A lone phenylalanine, flanked on both sides by aspartate and glutamate, stands in a loop of VacJ from Motiliproteus. That loop, with neighbouring helices and loops, forms our target site, and the binder is an antibody Fv. Every effect on binding described here is a prediction drawn from computed structures, and nothing has been measured.

The target sequence, possibly one domain of the protein: MKLINRTAVSVLPKQPYVDWVNQLDSSLTGLDRPMTLLDQLKEGRIYLLAERERVEEVQVLLEDGWMNIFKNELGAWDEFEDDWPKPLTRELFDCWFEVAAQVLVFDLHSEPLMVAELDDC

The starting heavy and light chains: VH: DVQLVESGGGLVQPGGSRKLSCSASGFRFLIYEMHWVRQAPEKGLEWVAYISHGGIYIYYADTVKGRFTISRDDPKNTLFLQMTSLRSEDTAMYYCVRASSNGHPGGSGFWGQGTTLTVSS VL: DIVMTQATSSVPVTPGESVSISCRSSKSSPKKSTERRIYWFLQRPGQSPQLLIYRGSNLASGVPDRFSGSGSGTAFTLTISRLEAEDVGVYYCMQMGKFNLTFGAGTKLELK

Folding the sequences together gives this model.
Amino acid sequence: MKLINRTAVSVLPKQPYVDWVNQLDSSLTGLDRPMTLLDQLKEGRIYLLAERERVEEVQVLLEDGWMNIFKNELGAWDEFEDDWPKPLTRELFDCWFEVAAQVLVFDLHSEPLMVAELDDC
Amino acid sequence: DVQLVESGGGLVQPGGSRKLSCSASGFRFLIYEMHWVRQAPEKGLEWVAYISHGGIYIYYADTVKGRFTISRDDPKNTLFLQMTSLRSEDTAMYYCVRASSNGHPGGSGFWGQGTTLTVSS
Amino acid sequence: DIVMTQATSSVPVTPGESVSISCRSSKSSPKKSTERRIYWFLQRPGQSPQLLIYRGSNLASGVPDRFSGSGSGTAFTLTISRLEAEDVGVYYCMQMGKFNLTFGAGTKLELK
């Protein structure tokens, strides 16, 4: 069992994000029916932020990270930003996503963590 | 090295069934969306099916809906295409294609060598 | 549904010439980003398709710079300057959707 020197942030969609996905141009997404909140909850994401000792410190850390998180969630469906809300604000982010943070992250797997740069092509 | 190797083709009777496999190596299979694409003899490329990372989102071309099932076994780095009610027009070379992972601009264009399915009329 | 049209099915070519291959999308109200969803592939005889151009104009790794992609709106072009004998084969344009891929019918380049 290993301890990871990161804060884990769980980001789950709320209905406004799902509604936005359903408004995207279906000729570009390929959707043949509306997505539901349950569909979207199956692909929730964890974001690792800088290590913090106490959970109340995460709100400060999230202030530096929420824009990147929002962009990553929007980019999953609309990579070229055709229909992103403008401007992106923290208020909108909080309306579209449910966020939970944990300051203790354990790795139960025996093999080392592997990383890859996402912008490599 | 990135590698995609299709198998499971061969000769099948009309109305028959066949399961194609695609073995992936040299990359983190589980973070990539995958496609099947086929090419009938002396014809162009036709998209067949899509599966998201984790297998949550699955979509088919109209020509195969209800007859084909795409799936993935992420621990084994393997993509599948289960085909039923086969017809002569399903005769083709079938390619496994690695798509963009979420957040990877530029996407994939990596194709396997293909496996040939022949449906005798 | 989107249809990608490559109006020319075959082009006889001579090494050293410049050749352009056209592709048109049926989308009636294209977004500005539509051009960034266009990919070009070469399928040489007996081989699987090879990525040449991604996201409209970006050259794929290992592809010579004599290949270039351009276009806007609904009309897209792959240009090959100083064509070489190894460039013969079938060229496909493709529009990448979130879930689906839409291919043109292909344009074959053949030596005269």

Numbering is sequential along each chain, and binder residues are marked heavy or light.

What happens if we change N to R at position 102, in heavy CDR3? Predicted binding is essentially unchanged. The asparagine hydrogen-bonds to target R45, whereas the arginine gives up that bond and only grazes target L118. The bond therefore seems to be worth little, and the starting design remains the running best.

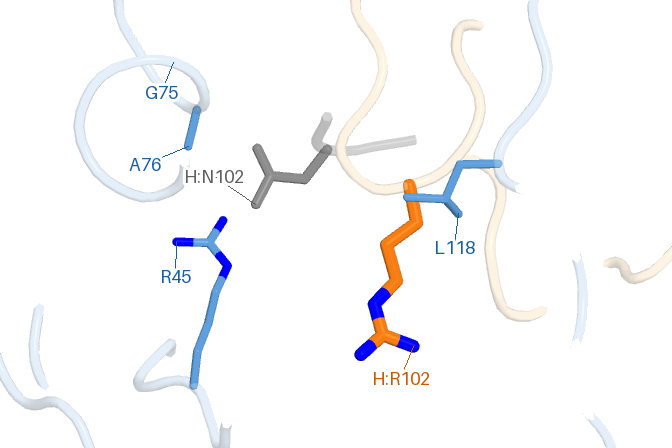
Heavy N to R at position 102, with the old side chain in gray, the new one in orange, and target R45, G75, A76 and L118 in blue. Each close-up shows one of several predicted models, with close polar atoms joined by dashes; the text counts only contacts that most of the models share.

How about K to H at position 98, in light CDR3? Predicted affinity is lower, so the lysine stays. Both residues make a backbone-to-backbone hydrogen bond with target L28 and lie against target T29 and W77. The shorter histidine, however, misses the lysine's hydrogen bond to the backbone of target A76, and light R37 loses its salt bridge to target D82. Either loss could account for the result.

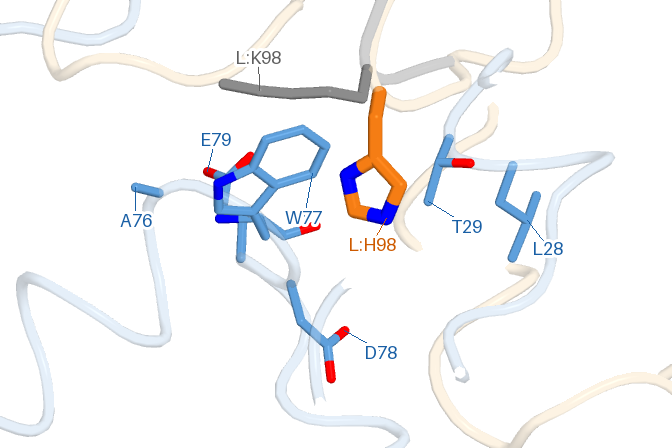
Light K to H at position 98, beside target L28, T29, A76 and W77.

Suppose we make two light-chain changes, K to T at position 27 in CDR1 and K to M at position 98: what would you expect? The modelled interface deteriorates, and neither is kept. Light K27 forms a salt bridge with target D25 and a hydrogen bond with target S27, while threonine finds no lasting partner. Methionine preserves the backbone bond to target L28 and rests against target T29, A76 and W77, but its nonpolar side chain cannot donate the hydrogen bond to A76. Removing two positive charges beside an acidic target plausibly hurts, though we cannot divide the blame.

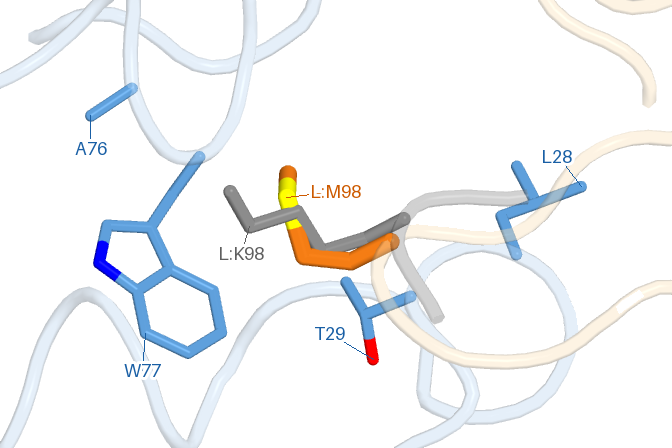
Light K to M at position 98, with target L28, T29, A76 and W77.

And if the light chain takes S to Y at position 33, in CDR1, together with K to R at position 98? Predicted binding is reduced, leaving the running best as it was. Arginine reproduces the lysine's contacts, including the bond to target A76. Light S33 sits against target F80 and hydrogen-bonds to target D82, but the much larger tyrosine lies against target L28 and bonds to target D25 and S27 instead. Meanwhile light K31 loses target D82 and D83, and light R55 leaves target F80. This disturbance along the acidic loop casts suspicion on the tyrosine, although no mutant tests it alone.

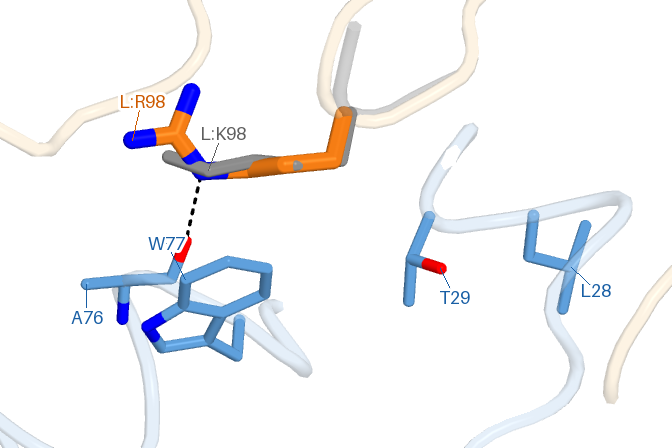
Light K to R at position 98, with target L28, T29, A76 and W77.

What does G to N at position 97, in light CDR3, do? Predicted binding is improved, and this mutant becomes the running best. Glycine, having no side chain, scarcely reaches target L28, while asparagine settles against it. The likely gain is a closer fit around the leucine, a reminder that a polar residue can contribute simply by filling space.

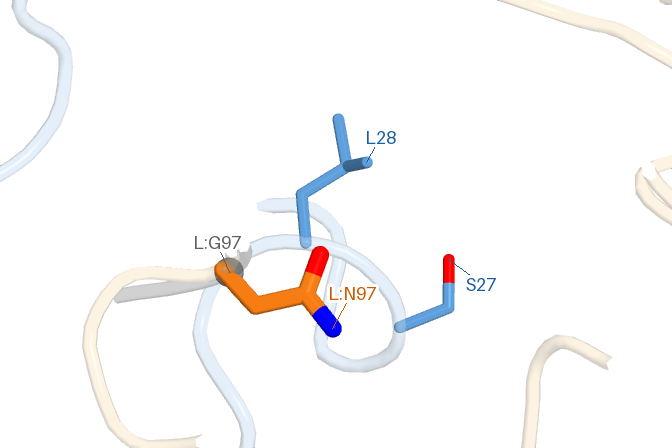
Light G to N at position 97, near target S27 and L28.

With light N97 in place, how does the heavy chain take Y to V at position 32, in CDR1, plus S to G at position 101, in CDR3? Predicted affinity stays about level, and the pair is not carried forward. Neither tyrosine nor valine at heavy 32 engages the target consistently here. The glycine gives up only the serine's faint touch on target L118, and light R55 slips off target F80. These appear to be marginal contacts.

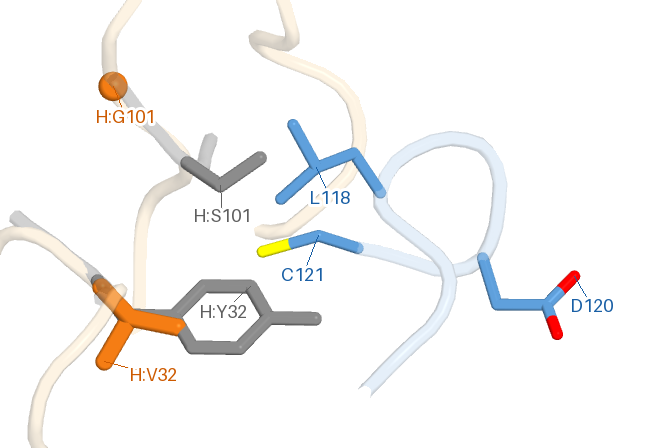
Heavy Y to V at position 32 and S to G at position 101, with target L118, D120 and C121.

Next, what comes of R to K at position 36, in light CDR1? The modelled interface is neither better nor worse, so arginine is retained. Both side chains lean on target F80. Each offers a long aliphatic stem and a positive tip, which may be why they serve equally beside an aromatic ring surrounded by acids.

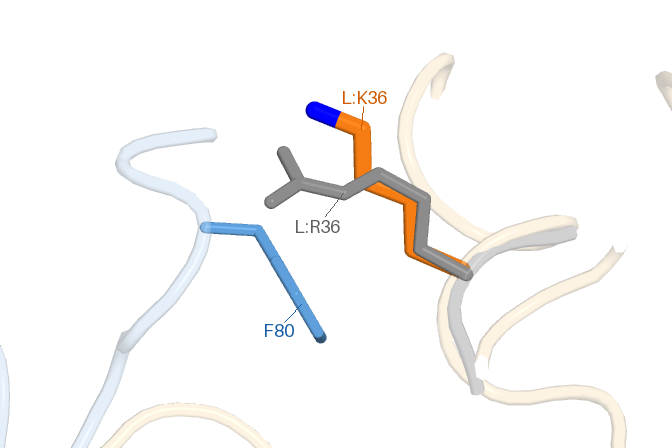
Light R to K at position 36, next to target F80.

Where would you place Y to W at position 59, in heavy CDR2? It roughly ties with the running best in predicted binding and is not adopted. Tyrosine lies against target L31 and D32. Tryptophan keeps L31, reaches target R33, and hydrogen-bonds to D32 and the backbone of target G30. The contacts do not explain why this brings no gain, though new hydrogen bonds generally have to repay the cost of displacing water.

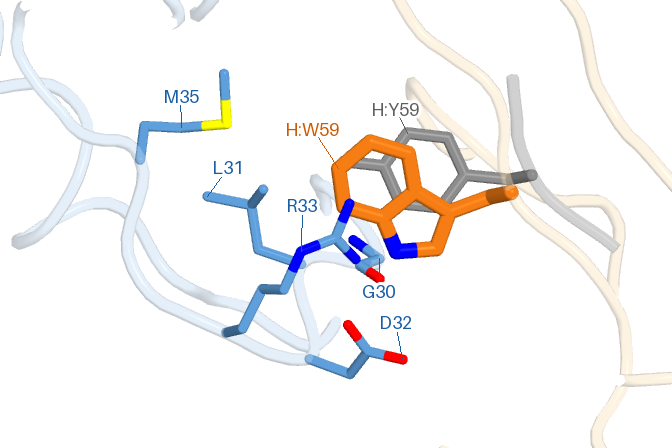
Heavy Y to W at position 59, among target G30, L31, D32 and R33.

What follows from R to Q at position 55, in light CDR2? There is no appreciable shift in predicted affinity, and the running best stands. Arginine makes a salt bridge with target E79 and rests on target F80. Neutral glutamine loses the bridge and merely brushes the ring, while heavy Y59 loses contact with target D32. This particular charge pair seems dispensable.

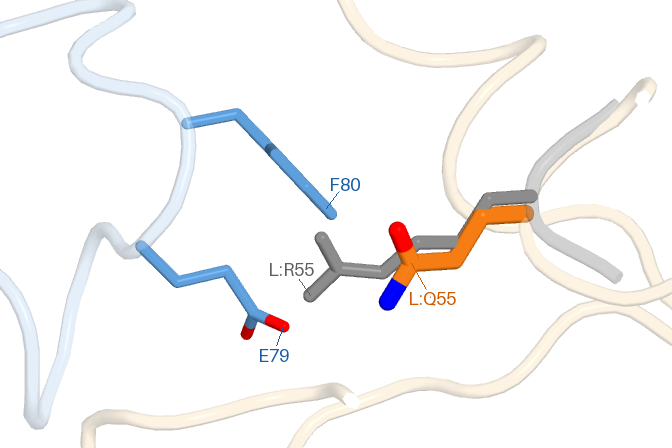
Light R to Q at position 55, with target E79 and F80.

Back in heavy CDR3, how does N to E at position 102 fare? Predicted binding is much the same, so the change is set aside. Glutamate replaces the hydrogen bond to target R45 with a salt bridge, but also brings its negative charge close to target E43. Elsewhere, heavy I56 parts from target K42 and heavy Y59 from target D32. The gain and the penalties may simply cancel.

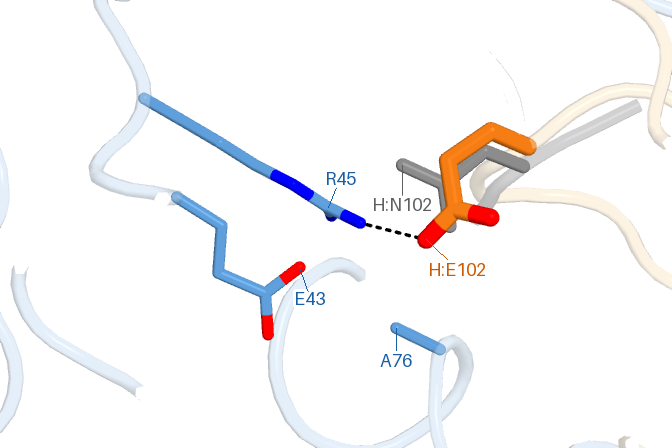
Heavy N to E at position 102, with target E43, R45 and A76.

And next door in the heavy chain, S to N at position 101? Predicted affinity holds steady, and serine stays. Either residue only skims target L118. Together with the earlier glycine mutant, this suggests that small side chains here have little bearing on the interface.

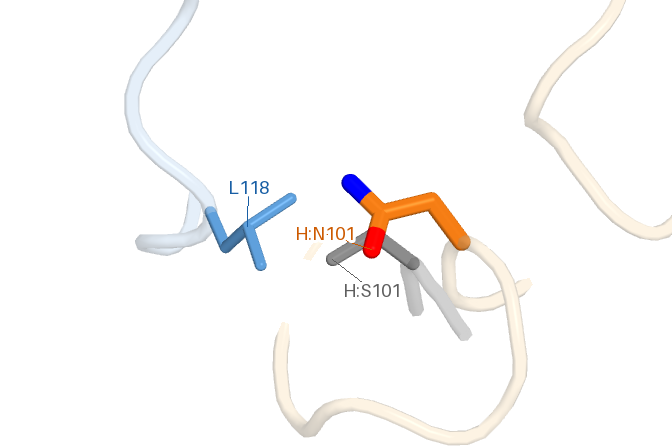
Heavy S to N at position 101, near target L118.

What if the heavy chain receives both Y to F at position 57, in CDR2, and H to R at position 104, in CDR3? The modelled interface improves, giving a new running best. Beforehand, heavy Y57 contacts target M35, E43 and W77 and hydrogen-bonds to E43. Phenylalanine, lacking the hydroxyl, keeps only the nonpolar contact with M35 and E43. Heavy H104 lies against target L118 and D119 and bonds to the L118 backbone, whereas arginine turns to a target helix, bonding to N72 and resting on G75. Heavy N102 also gains a backbone hydrogen bond with target R45, a bond to target N72 and contact with target L118. A reseated CDR3 could explain the gain, but the changes arrive together and neither can claim the credit.

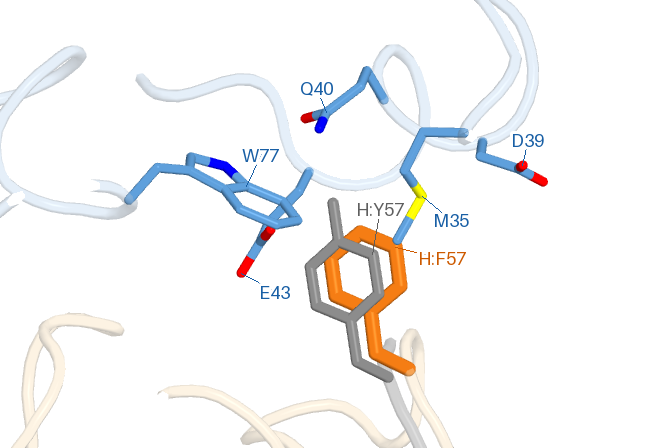
Heavy Y to F at position 57, with target M35, E43 and W77.

On this background, what do you make of N to G at position 102 of the heavy chain? Predicted binding is stronger, and the mutant takes over as the running best. Glycine surrenders the hydrogen bonds to target R45 and N72, keeping only glancing contact with target R45 and L118, and heavy P105 leaves target E79. In return, heavy Y32 gains a hydrogen bond to target D119. The local contacts do not explain the improvement. Perhaps a small, flexible residue lets the neighbouring loops settle better.

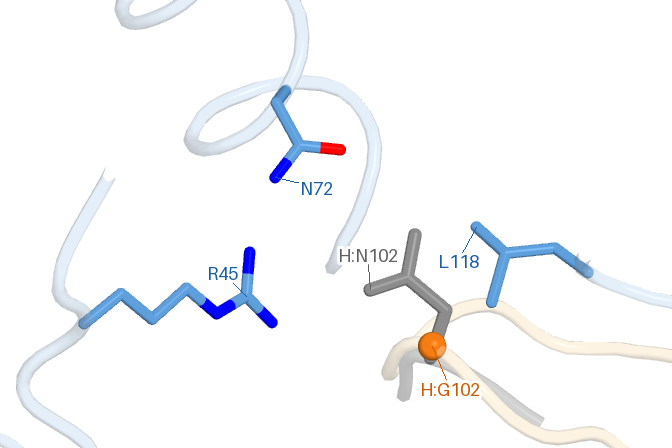
Heavy N to G at position 102, with target R45, N72 and L118.

How would you call F to K at position 57 of the heavy chain? Predicted binding is far weaker, so phenylalanine stays. Lysine remains against target E43 and even forms a salt bridge with it, but loses target M35, as does light F99. Tyrosine and phenylalanine both cover that methionine, suggesting that its burial is worth much more than the new charge pair.

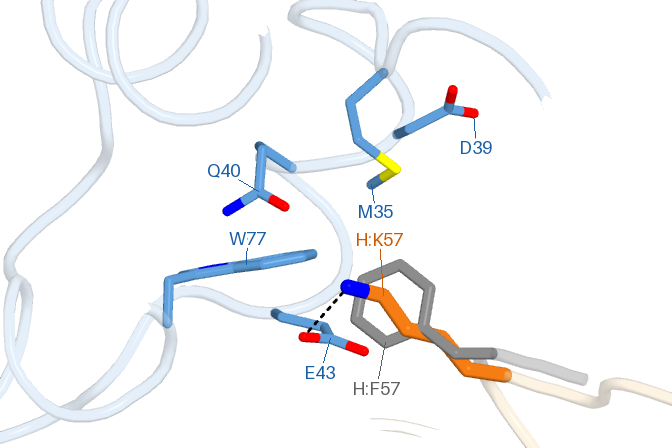
Heavy F to K at position 57, with target M35, E43 and W77.

The best design overall thus carries light G to N at position 97 and heavy Y to F at position 57, N to G at position 102 and H to R at position 104. Its predicted binding is far stronger than that of the starting design, and its interface is modelled with confidence.

Its sequences: VH: DVQLVESGGGLVQPGGSRKLSCSASGFRFLIYEMHWVRQAPEKGLEWVAYISHGGIFIYYADTVKGRFTISRDDPKNTLFLQMTSLRSEDTAMYYCVRASSGGRPGGSGFWGQGTTLTVSS VL: DIVMTQATSSVPVTPGESVSISCRSSKSSPKKSTERRIYWFLQRPGQSPQLLIYRGSNLASGVPDRFSGSGSGTAFTLTISRLEAEDVGVYYCMQMNKFNLTFGAGTKLELK

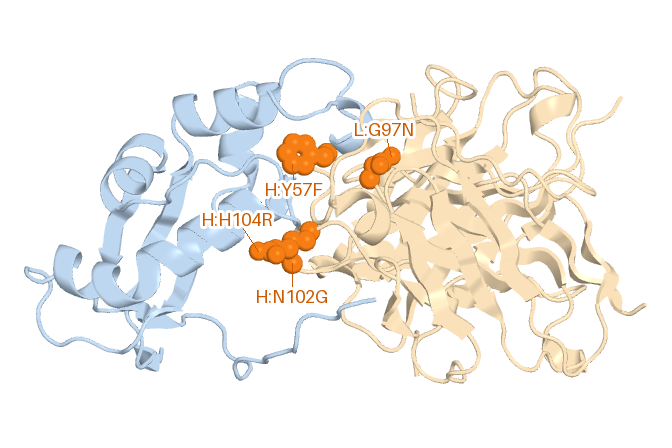
The whole final complex, with the target in pale blue, the binder in pale orange and the side chains that differ from the start as orange spheres.

So what does this target want from a binder? The predictions favor aromatic cover for target M35, L31 and W77, supplied by heavy F57, heavy Y59 and light F99. They favor a light CDR3 that pairs its backbone with target L28 and T29, with asparagine at light 97 against the leucine and lysine at light 98 reaching the backbone of target A76. Around target F80 and the acidic D25, D82 and D83, the preferred light CDR1 keeps positive K27, K31 and R37 and a small S33, while light 36 accepts either arginine or lysine. In heavy CDR3, they favor glycine at 102 in the company of arginine at 104, an arrangement in which heavy Y32 and R98 engage target D119.

The models argue against lysine at heavy 57 and histidine at light 98 and, less certainly, against a bulky residue at light 33 or removing the lysines at light 27 and 98 together. They also discourage chasing polar contacts for their own sake, since extra hydrogen bonds at heavy 59 and a salt bridge at heavy 102 leave predicted affinity about where it was.